Nanobody substitutions at the surface of ClpS

The target is the ATP-dependent Clp protease adapter protein ClpS from Rhizobium.

Target sequence: MSDNDIALKPKAKVKLKLDKPKLYKVILVNDDYTPRELVIMILKAVFHMSEETGYRVMMTAHKLGSCVVVVCVRDIAETKAKEGIDLAKGMGFPLMFTTEPEE

Starting nanobody, numbered sequentially along the chain: DVQLVESGGGLVQAGGSLRLSCAASGFRDSRYVDYWGRQAPGKGREWVSGILNDGGFTAYASSVKGRFTISRDNAKNTLYLQMNNLKPEDTALYYCARILWDDLTRAYWGQGTQVTVSS

Computed backbone of the complex, before any changes:
Amino acid sequence: MSDNDIALKPKAKVKLKLDKPKLYKVILVNDDYTPRELVIMILKAVFHMSEETGYRVMMTAHKLGSCVVVVCVRDIAETKAKEGIDLAKGMGFPLMFTTEPEE
Amino acid sequence: DVQLVESGGGLVQAGGSLRLSCAASGFRDSRYVDYWGRQAPGKGREWVSGILNDGGFTAYASSVKGRFTISRDNAKNTLYLQMNNLKPEDTALYYCARILWDDLTRAYWGQGTQVTVSS
Repeated sequence: MSDNDIALKPKAKVKLKLDKPKLYKVILVNDDYTPRELVIMILKAVFHMSEETGYRVMMTAHKLGSCVVVVCVRDIAETKAKEGIDLAKGMGFPLMFTTEPEE
Repeated sequence: DVQLVESGGGLVQAGGSLRLSCAASGFRDSRYVDYWGRQAPGKGREWVSGILNDGGFTAYASSVKGRFTISRDNAKNTLYLQMNNLKPEDTALYYCARILWDDLTRAYWGQGTQVTVSS
């Protein structure tokens, strides 16, 4: 019977560094149809922004075409983007939030 | 069953005021947004004003800002629209709506109340 030569190898490898969760941006896309105050209302309701932060995000999207709203794990980003889209749609507006990987 | 019932519409002279009410009943959800919309004859629906259910923020279409005030009384589960300095262009069927976005995003609308503004 051959001896166990396996003892030269470790039985388990321990990763000393945990994998970072992949983060996603939620991005408000400007449109010319949705009232500005409605955009701010959605940012407060869905993303829990202050009125001041909501105004700045809305104005940034207006001036630059889009604005990052939040960075979070994929499931939360997709859920929040959908909530924003659906709330706007329920009020009759085509406001868009998109998600994309950070970096 | 869920219900939204508007009242307070009528005929008013230009420059006049009306206060609309919307009584909500049968709703169980805590996450919602209320709004007023209107539809003029032969025209599409127009969003007028919205309010968060915690009362923390109100929003207005530019055509009514400064003239209309949305409010709510949570104890009575009632939404209001105070309309001042009414114009003939404000003539429409006014309806309230509630949007729920818990499990499914759904909107509920009342039958509406007619507002007619004569010159």

All structures and outcomes here come from computational predictions of the binding interface, not from measurements.

In the first trial, the V33P/F57R/I99Y variant is predicted to bind far less strongly than the starting design, which remains the running best. Binder Val33 and Ile99 originally share target Leu87 and Met91, while binder Phe57 lies against target Ile40, Met41, Lys44 and Glu51. The variant has no reliable pose, so disruption of this largely nonpolar packing is only an inference.

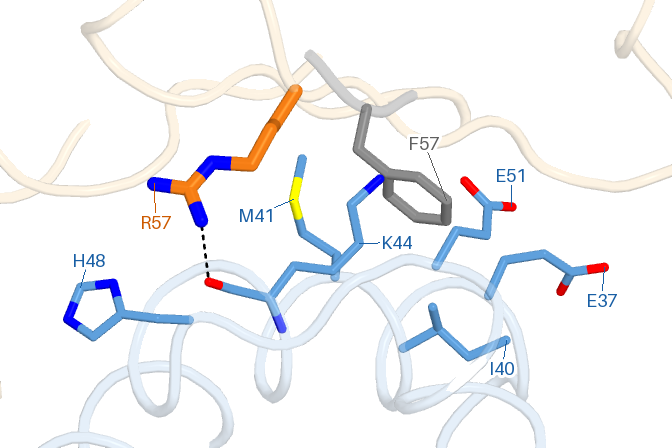
F57R, with the old side chain gray, the new one orange and target residues, including Ile40, Met41 and Lys44, blue. In every panel, a dashed line is a polar contact in that particular model; the discussion ignores those that don't recur across predictions.

G56F/A59R/T105R probably makes a worse binder, according to the prediction, and is set aside. Binder Ala59 and Thr105 touch target Glu37 and Asp86 respectively, while binder Gly56 has no steady partner. Arginines look attractive beside these acids, but no dependable pose emerges. Opposite charges help only if the side chains also fit.

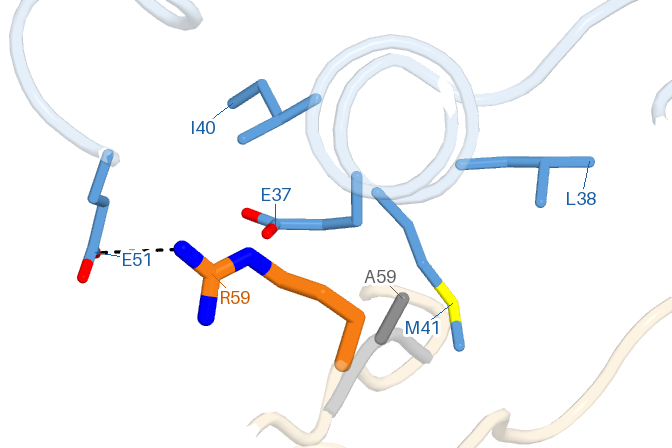
A59R near target Glu37, Leu38 and Met41.

Y35D/L52F/G56D leaves the predicted hold on the target far looser and is dropped. Binder Tyr35 hydrogen bonds to the backbone of target Gly90 and rests on Met91, and binder Leu52 meets target Met41 and Lys44. Aspartate is probably too short to stand in for tyrosine, though the variant's placement is uncertain.

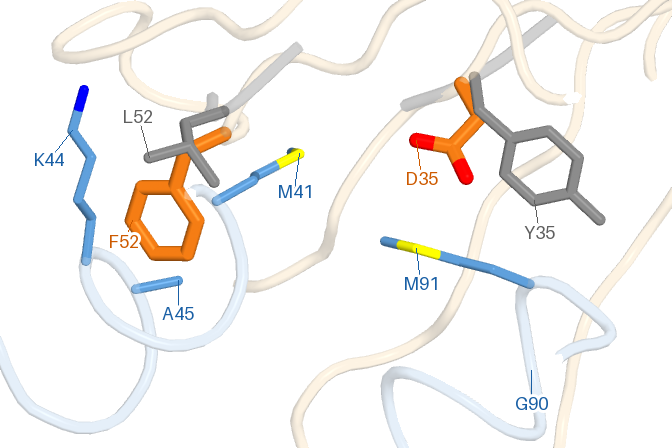
L52F and Y35D with target Met41, Lys44, Gly90 and Met91.

It seems from the modelling that Y35Q/F57K binds far less strongly than the running best, which stays. The binder loses two rings, one at target Gly90 and Met91, the other on the target helix around Met41. No clear pose results, but flexible polar chains plausibly cover these surfaces poorly.

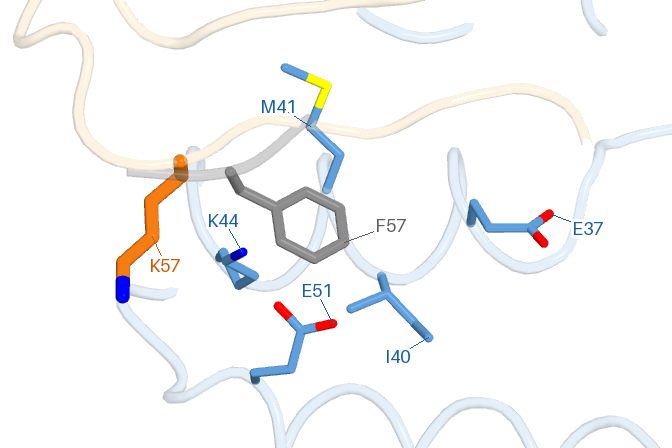
F57K beside target Ile40, Met41, Lys44 and Glu51.

The prediction marks V33Y/G50Y/T58N as probably a much worse binder, and it is discarded. Binder Val33 sits among target Met41, Leu87 and Met91, while binder Gly50 and Thr58 just graze target Met41 and Glu37 respectively. Two tyrosines may overcrowd this space, although there is no trustworthy pose to confirm it.

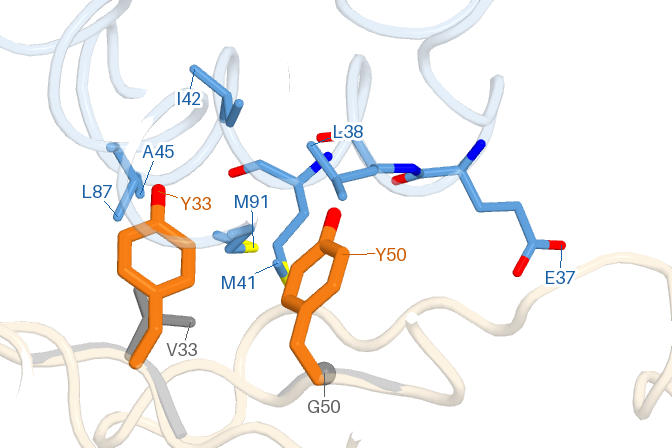
V33Y and G50Y laid onto the earlier design's pose, near target Met41, Leu87 and Met91.

I51L/F57Y/T105I leaves the predicted hold about as it was, and is not carried forward. Each new binder residue keeps its predecessor's partners: Leu51 brushes target Met41, Tyr57 covers the same helical patch, and Ile105 rests on target Asp86. Binder Trp101 loses target Glu83, but the otherwise preserved packing fits the neutral result.

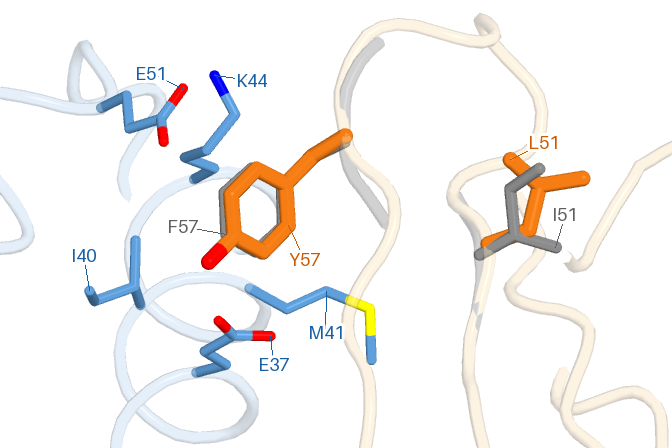
F57Y and I51L with target Ile40, Met41, Lys44 and Glu51.

The R31G/L52G/T58G variant appears in the prediction to bind far less strongly, and is rejected. Glycine removes the salt bridge from binder Arg31 to target Glu83, the packing of binder Leu52, and the light touch of binder Thr58 on target Glu37. It may also loosen the loops; the variant cannot be placed with confidence.

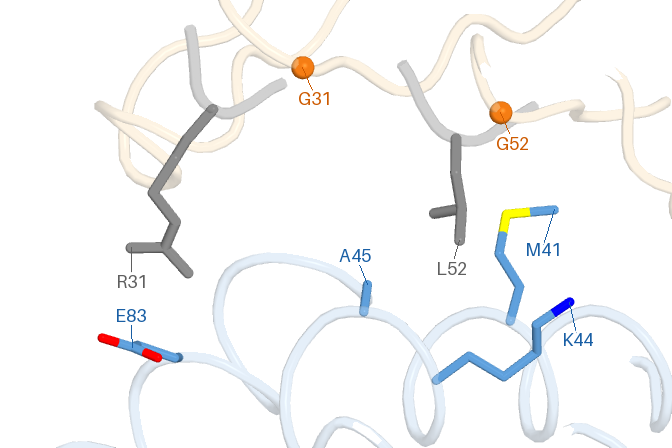
L52G and R31G with target Met41, Lys44, Ala45 and Glu83.

R31D/F57Y/T105L is predicted to be a better binder and becomes the running best. Binder Tyr57 keeps the ring's packing and adds a hydrogen bond to the backbone of target Glu37. Binder Leu105 stays on target Asp86, and its neighbour Leu104 now meets target Glu83 and Asp86. These gains may outweigh the salt bridge lost at binder position 31 and some packing lost by binder Trp47 and Trp101, but no single substitution can take the credit.

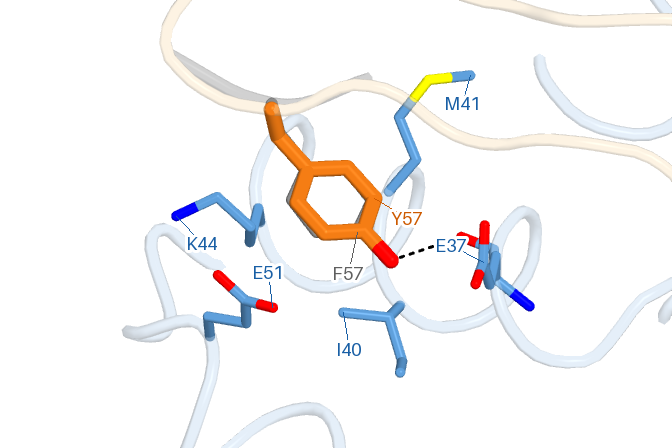
F57Y with target Glu37, Ile40, Met41 and Lys44.

Y57G/L104V/L105Y loosens the computed hold relative to the new running best and is not kept. Binder Gly57 only skims target Met41 and Lys44, with no hydrogen bond to Glu37, and binder Val104 has no steady contact. Binder Tyr105 reaches target Gly90 as well as Asp86, but this and other added packing apparently fail to compensate.

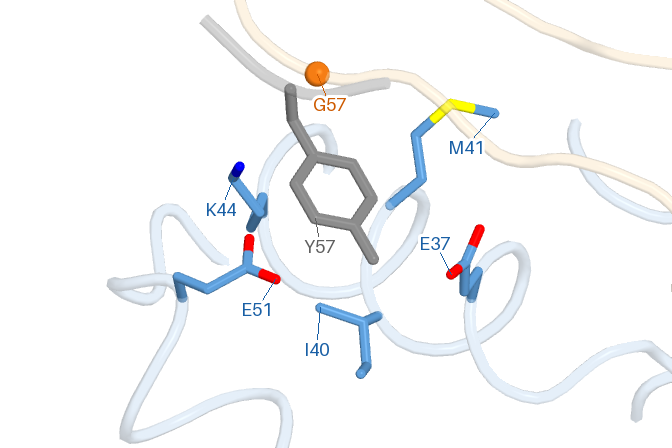
Y57G beside target Glu37, Met41 and Lys44.

It seems that I51V/L52T/Y57H, as modelled, binds far less strongly, so it is dropped. Binder Ile51, Leu52 and Tyr57 all border target Met41, the first only lightly. All three become smaller and two more polar, which could leave the methionine poorly covered, though the new pose is unresolved.

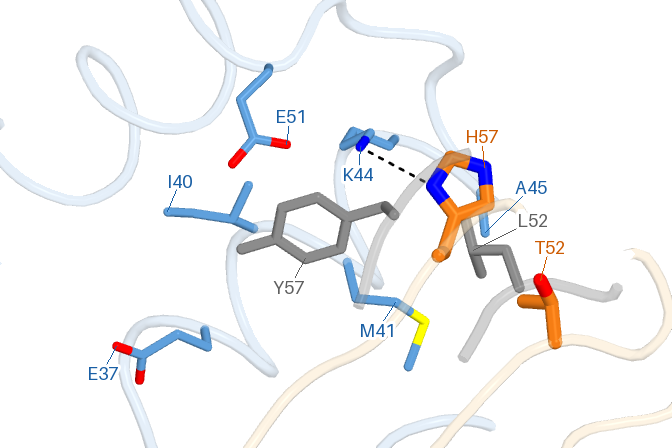
Y57H and L52T with target Glu37, Met41, Lys44 and Ala45.

G50Q/I51V/A107F is probably a much worse binder by the computation, and is set aside. Binder Gly50 and Ile51 scarcely reach target Met41, and binder Ala107 just brushes target Gly90. Light contact need not mean spare room: glutamine and phenylalanine may obstruct the approach, though no reliable pose shows this.

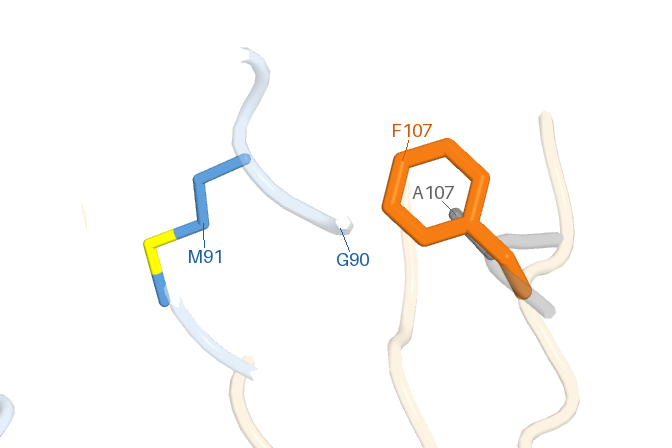
A107F laid onto the earlier design's pose, beside target Gly90 and Met91.

Y35F/L52Q/A107T leaves the expected hold far looser and is discarded. Binder Phe35 lacks the hydroxyl for bonding to the backbone of target Gly90, binder Gln52 puts an amide where leucine met target Met41, and binder Thr107 adds bulk near target Gly90. Any of these could matter, and the variant has no settled pose.

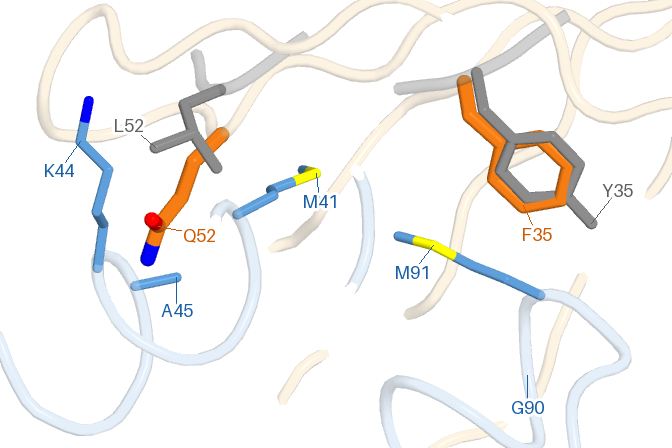
Y35F and L52Q with target Met41, Lys44, Gly90 and Met91.

The Y57F/W101L/L105D variant is predicted to bind more strongly than the running best and replaces it. Binder Phe57 gives up the hydrogen bond but still touches target Glu37 and the rest of its patch. Binder Leu101 meets target Ala45 and Leu87, where tryptophan met Ala45 and Val46, and binder Leu104 also gains target Leu87. Binder Asp105 forms a salt bridge with target Lys82, despite the like charge of target Asp86 nearby. The new packing and the bridge may both contribute.

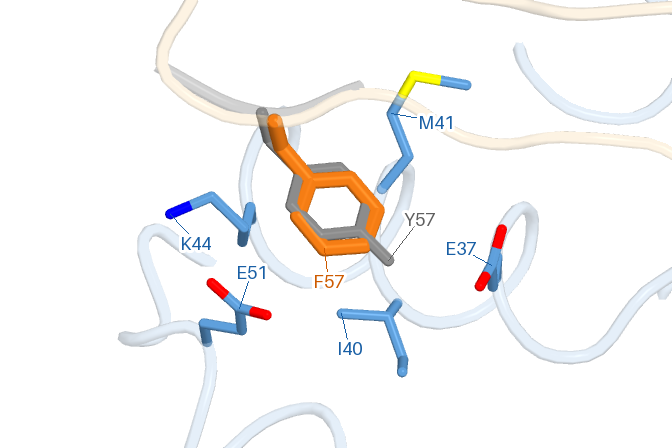
Y57F against target Glu37, Ile40, Met41, Lys44 and Glu51.

L101F/L104F is computed to be probably a neutral change, so the leucines stay. Both new rings keep the old target contacts, Ala45 and Leu87 for binder Phe101, Glu83 and Leu87 for binder Phe104. The latter adds target Val46, while binder Val33 loses target Leu87. Extra bulk seems to redistribute the packing without improving it.

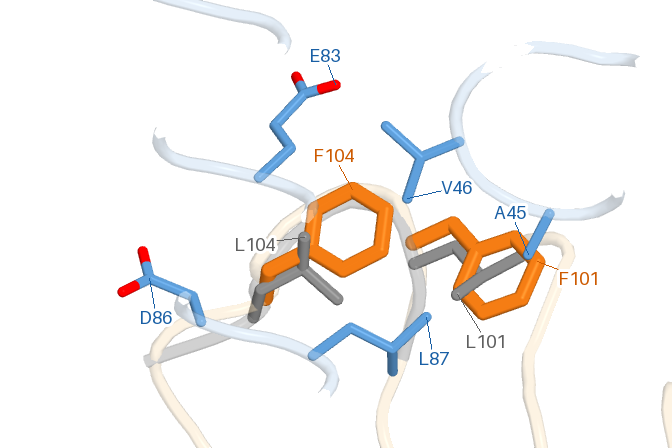
L104F and L101F with target Ala45, Val46, Glu83 and Leu87.

F57H/A59L/I99N makes the predicted hold far looser and is rejected. Binder Phe57, on the target's Met41 helix, and binder Ile99, on target Leu87 and Gly90, both turn more polar, while binder Ala59 grows beside target Glu37. Without a dependable pose, lost nonpolar contact and crowding both remain possible causes.

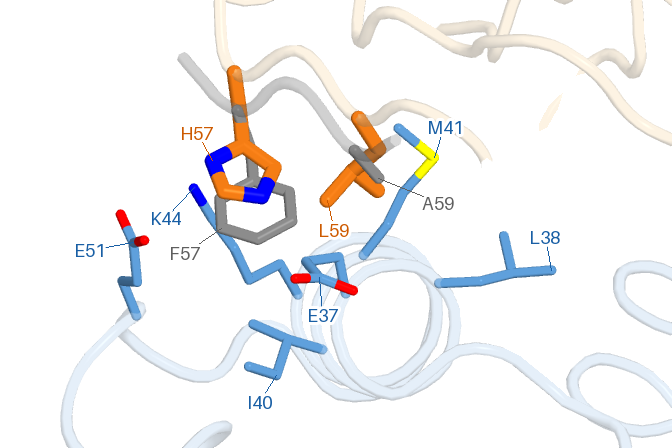
F57H and A59L with target Glu37, Leu38, Ile40 and Met41.

It seems from the prediction that R28T/L52Y/F57Y binds far less strongly, and the running best stands. Binder Arg28 has no steady target contact, and Tyr57 is tolerated in earlier trials. Suspicion therefore falls on binder Tyr52, perhaps too large for leucine's place against target Met41 and Lys44, but the substitution is not isolated and the pose is uncertain.

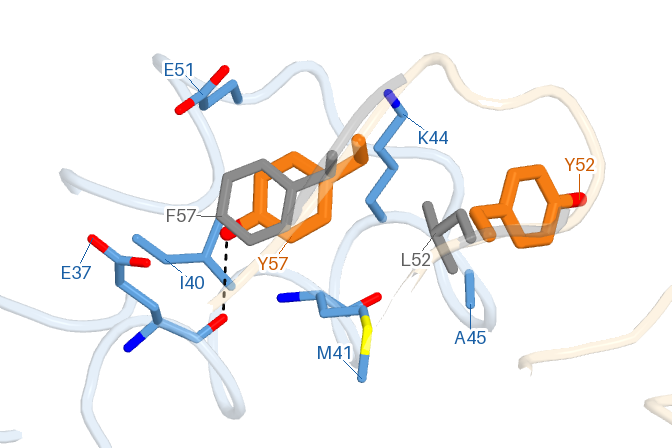
F57Y and L52Y with target Met41, Lys44, Ala45 and Glu51.

V33A/L52S is modelled as probably a much worse binder and is dropped. Binder Val33 touches target Met41 and Leu87, and binder Leu52 touches target Met41 and Lys44. No firm pose emerges, but shortening both side chains presumably strips nonpolar cover from the methionine they share.

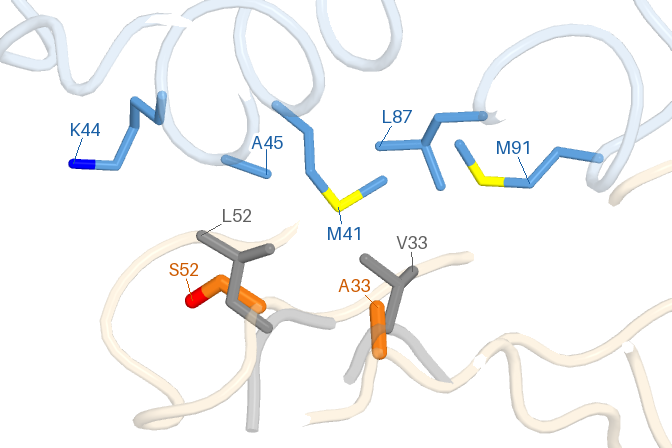
V33A and L52S laid onto the earlier design's pose, near target Met41, Lys44 and Leu87.

L101F/L104V leaves the computed hold far looser and is not kept. Binder Phe101 retains target Ala45 and Leu87, but binder Val104 lies on target Glu83 and Asp86 and misses Leu87, which binder Val33 also loses. The neutral L101F/L104F variant differs only at position 104, so valine is responsible in this background. It is probably too short to reach the target leucine.

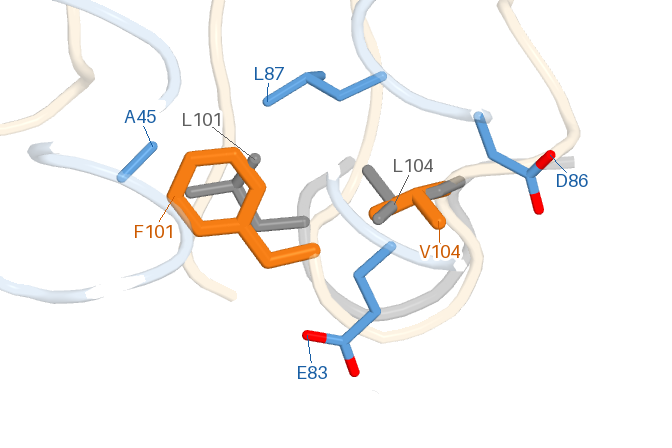
L104V and L101F with target Ala45, Glu83, Asp86 and Leu87.

The D31R/G55E variant is predicted to bind more strongly than the running best, and both substitutions are kept. Neither old residue has a steady partner. Binder Arg31 now hydrogen bonds to the backbone of target Ala45, rather than pairing with Glu83 as at the start, and binder Glu55 forms a salt bridge with target Lys44. Binder Leu52 also gains target Ala45. Either new polar contact could help.

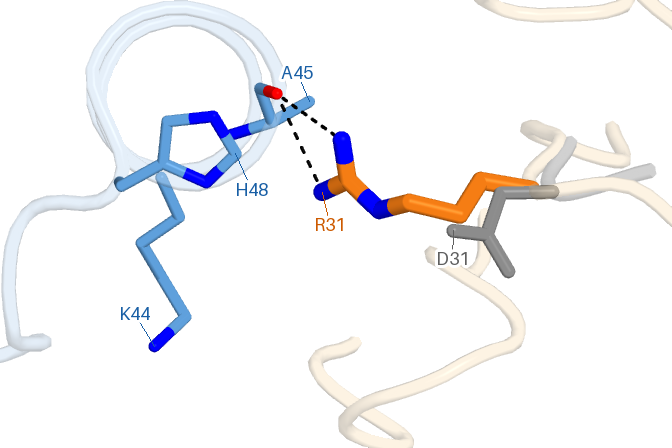
D31R near target Lys44, Ala45 and His48.

This variant is the best overall and is predicted to bind far better than the start. Since positions 31 and 57 return to their original residues, its net substitutions are G55E/W101L/T105D.

Final sequence: DVQLVESGGGLVQAGGSLRLSCAASGFRDSRYVDYWGRQAPGKGREWVSGILNDEGFTAYASSVKGRFTISRDNAKNTLYLQMNNLKPEDTALYYCARILLDDLDRAYWGQGTQVTVSS

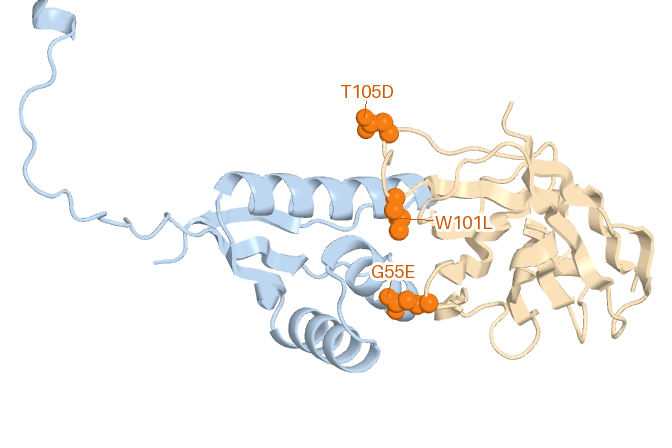
The final complex, with the target pale blue, the binder pale orange and side chains that differ from the start as orange spheres.

Against ClpS, the predictions favor well-fitted nonpolar side chains over the target helices bearing Met41 and Leu87. On the binder, this means valine at 33, leucine at 52, isoleucine at 99, phenylalanine or tyrosine at 57, and leucine or phenylalanine at 101 and 104. Binder Tyr35 supplies both a ring for target Met91 and a hydrogen bond to the backbone of target Gly90. The binder framework contributes too, though it is never varied: Trp47 covers target Pro35, Leu38, Met91 and Phe93, while binder Tyr60 and Lys65 make polar contacts with target Glu37.

Around this core, the predictions favor polar residues with a partner in reach: binder Glu55 for target Lys44, binder Asp105 for target Lys82, and binder Arg31 for the backbone of target Ala45. They disfavor binders with valine at 104, with glycine, histidine or a positive charge at 57, with larger residues at 50, 59 or 107, or with the replacements tried at 33, 35, 52 and 99. Apart from the comparison at 104, these preferences rest on substitutions made together, so they are firmer for the combinations than for any one position.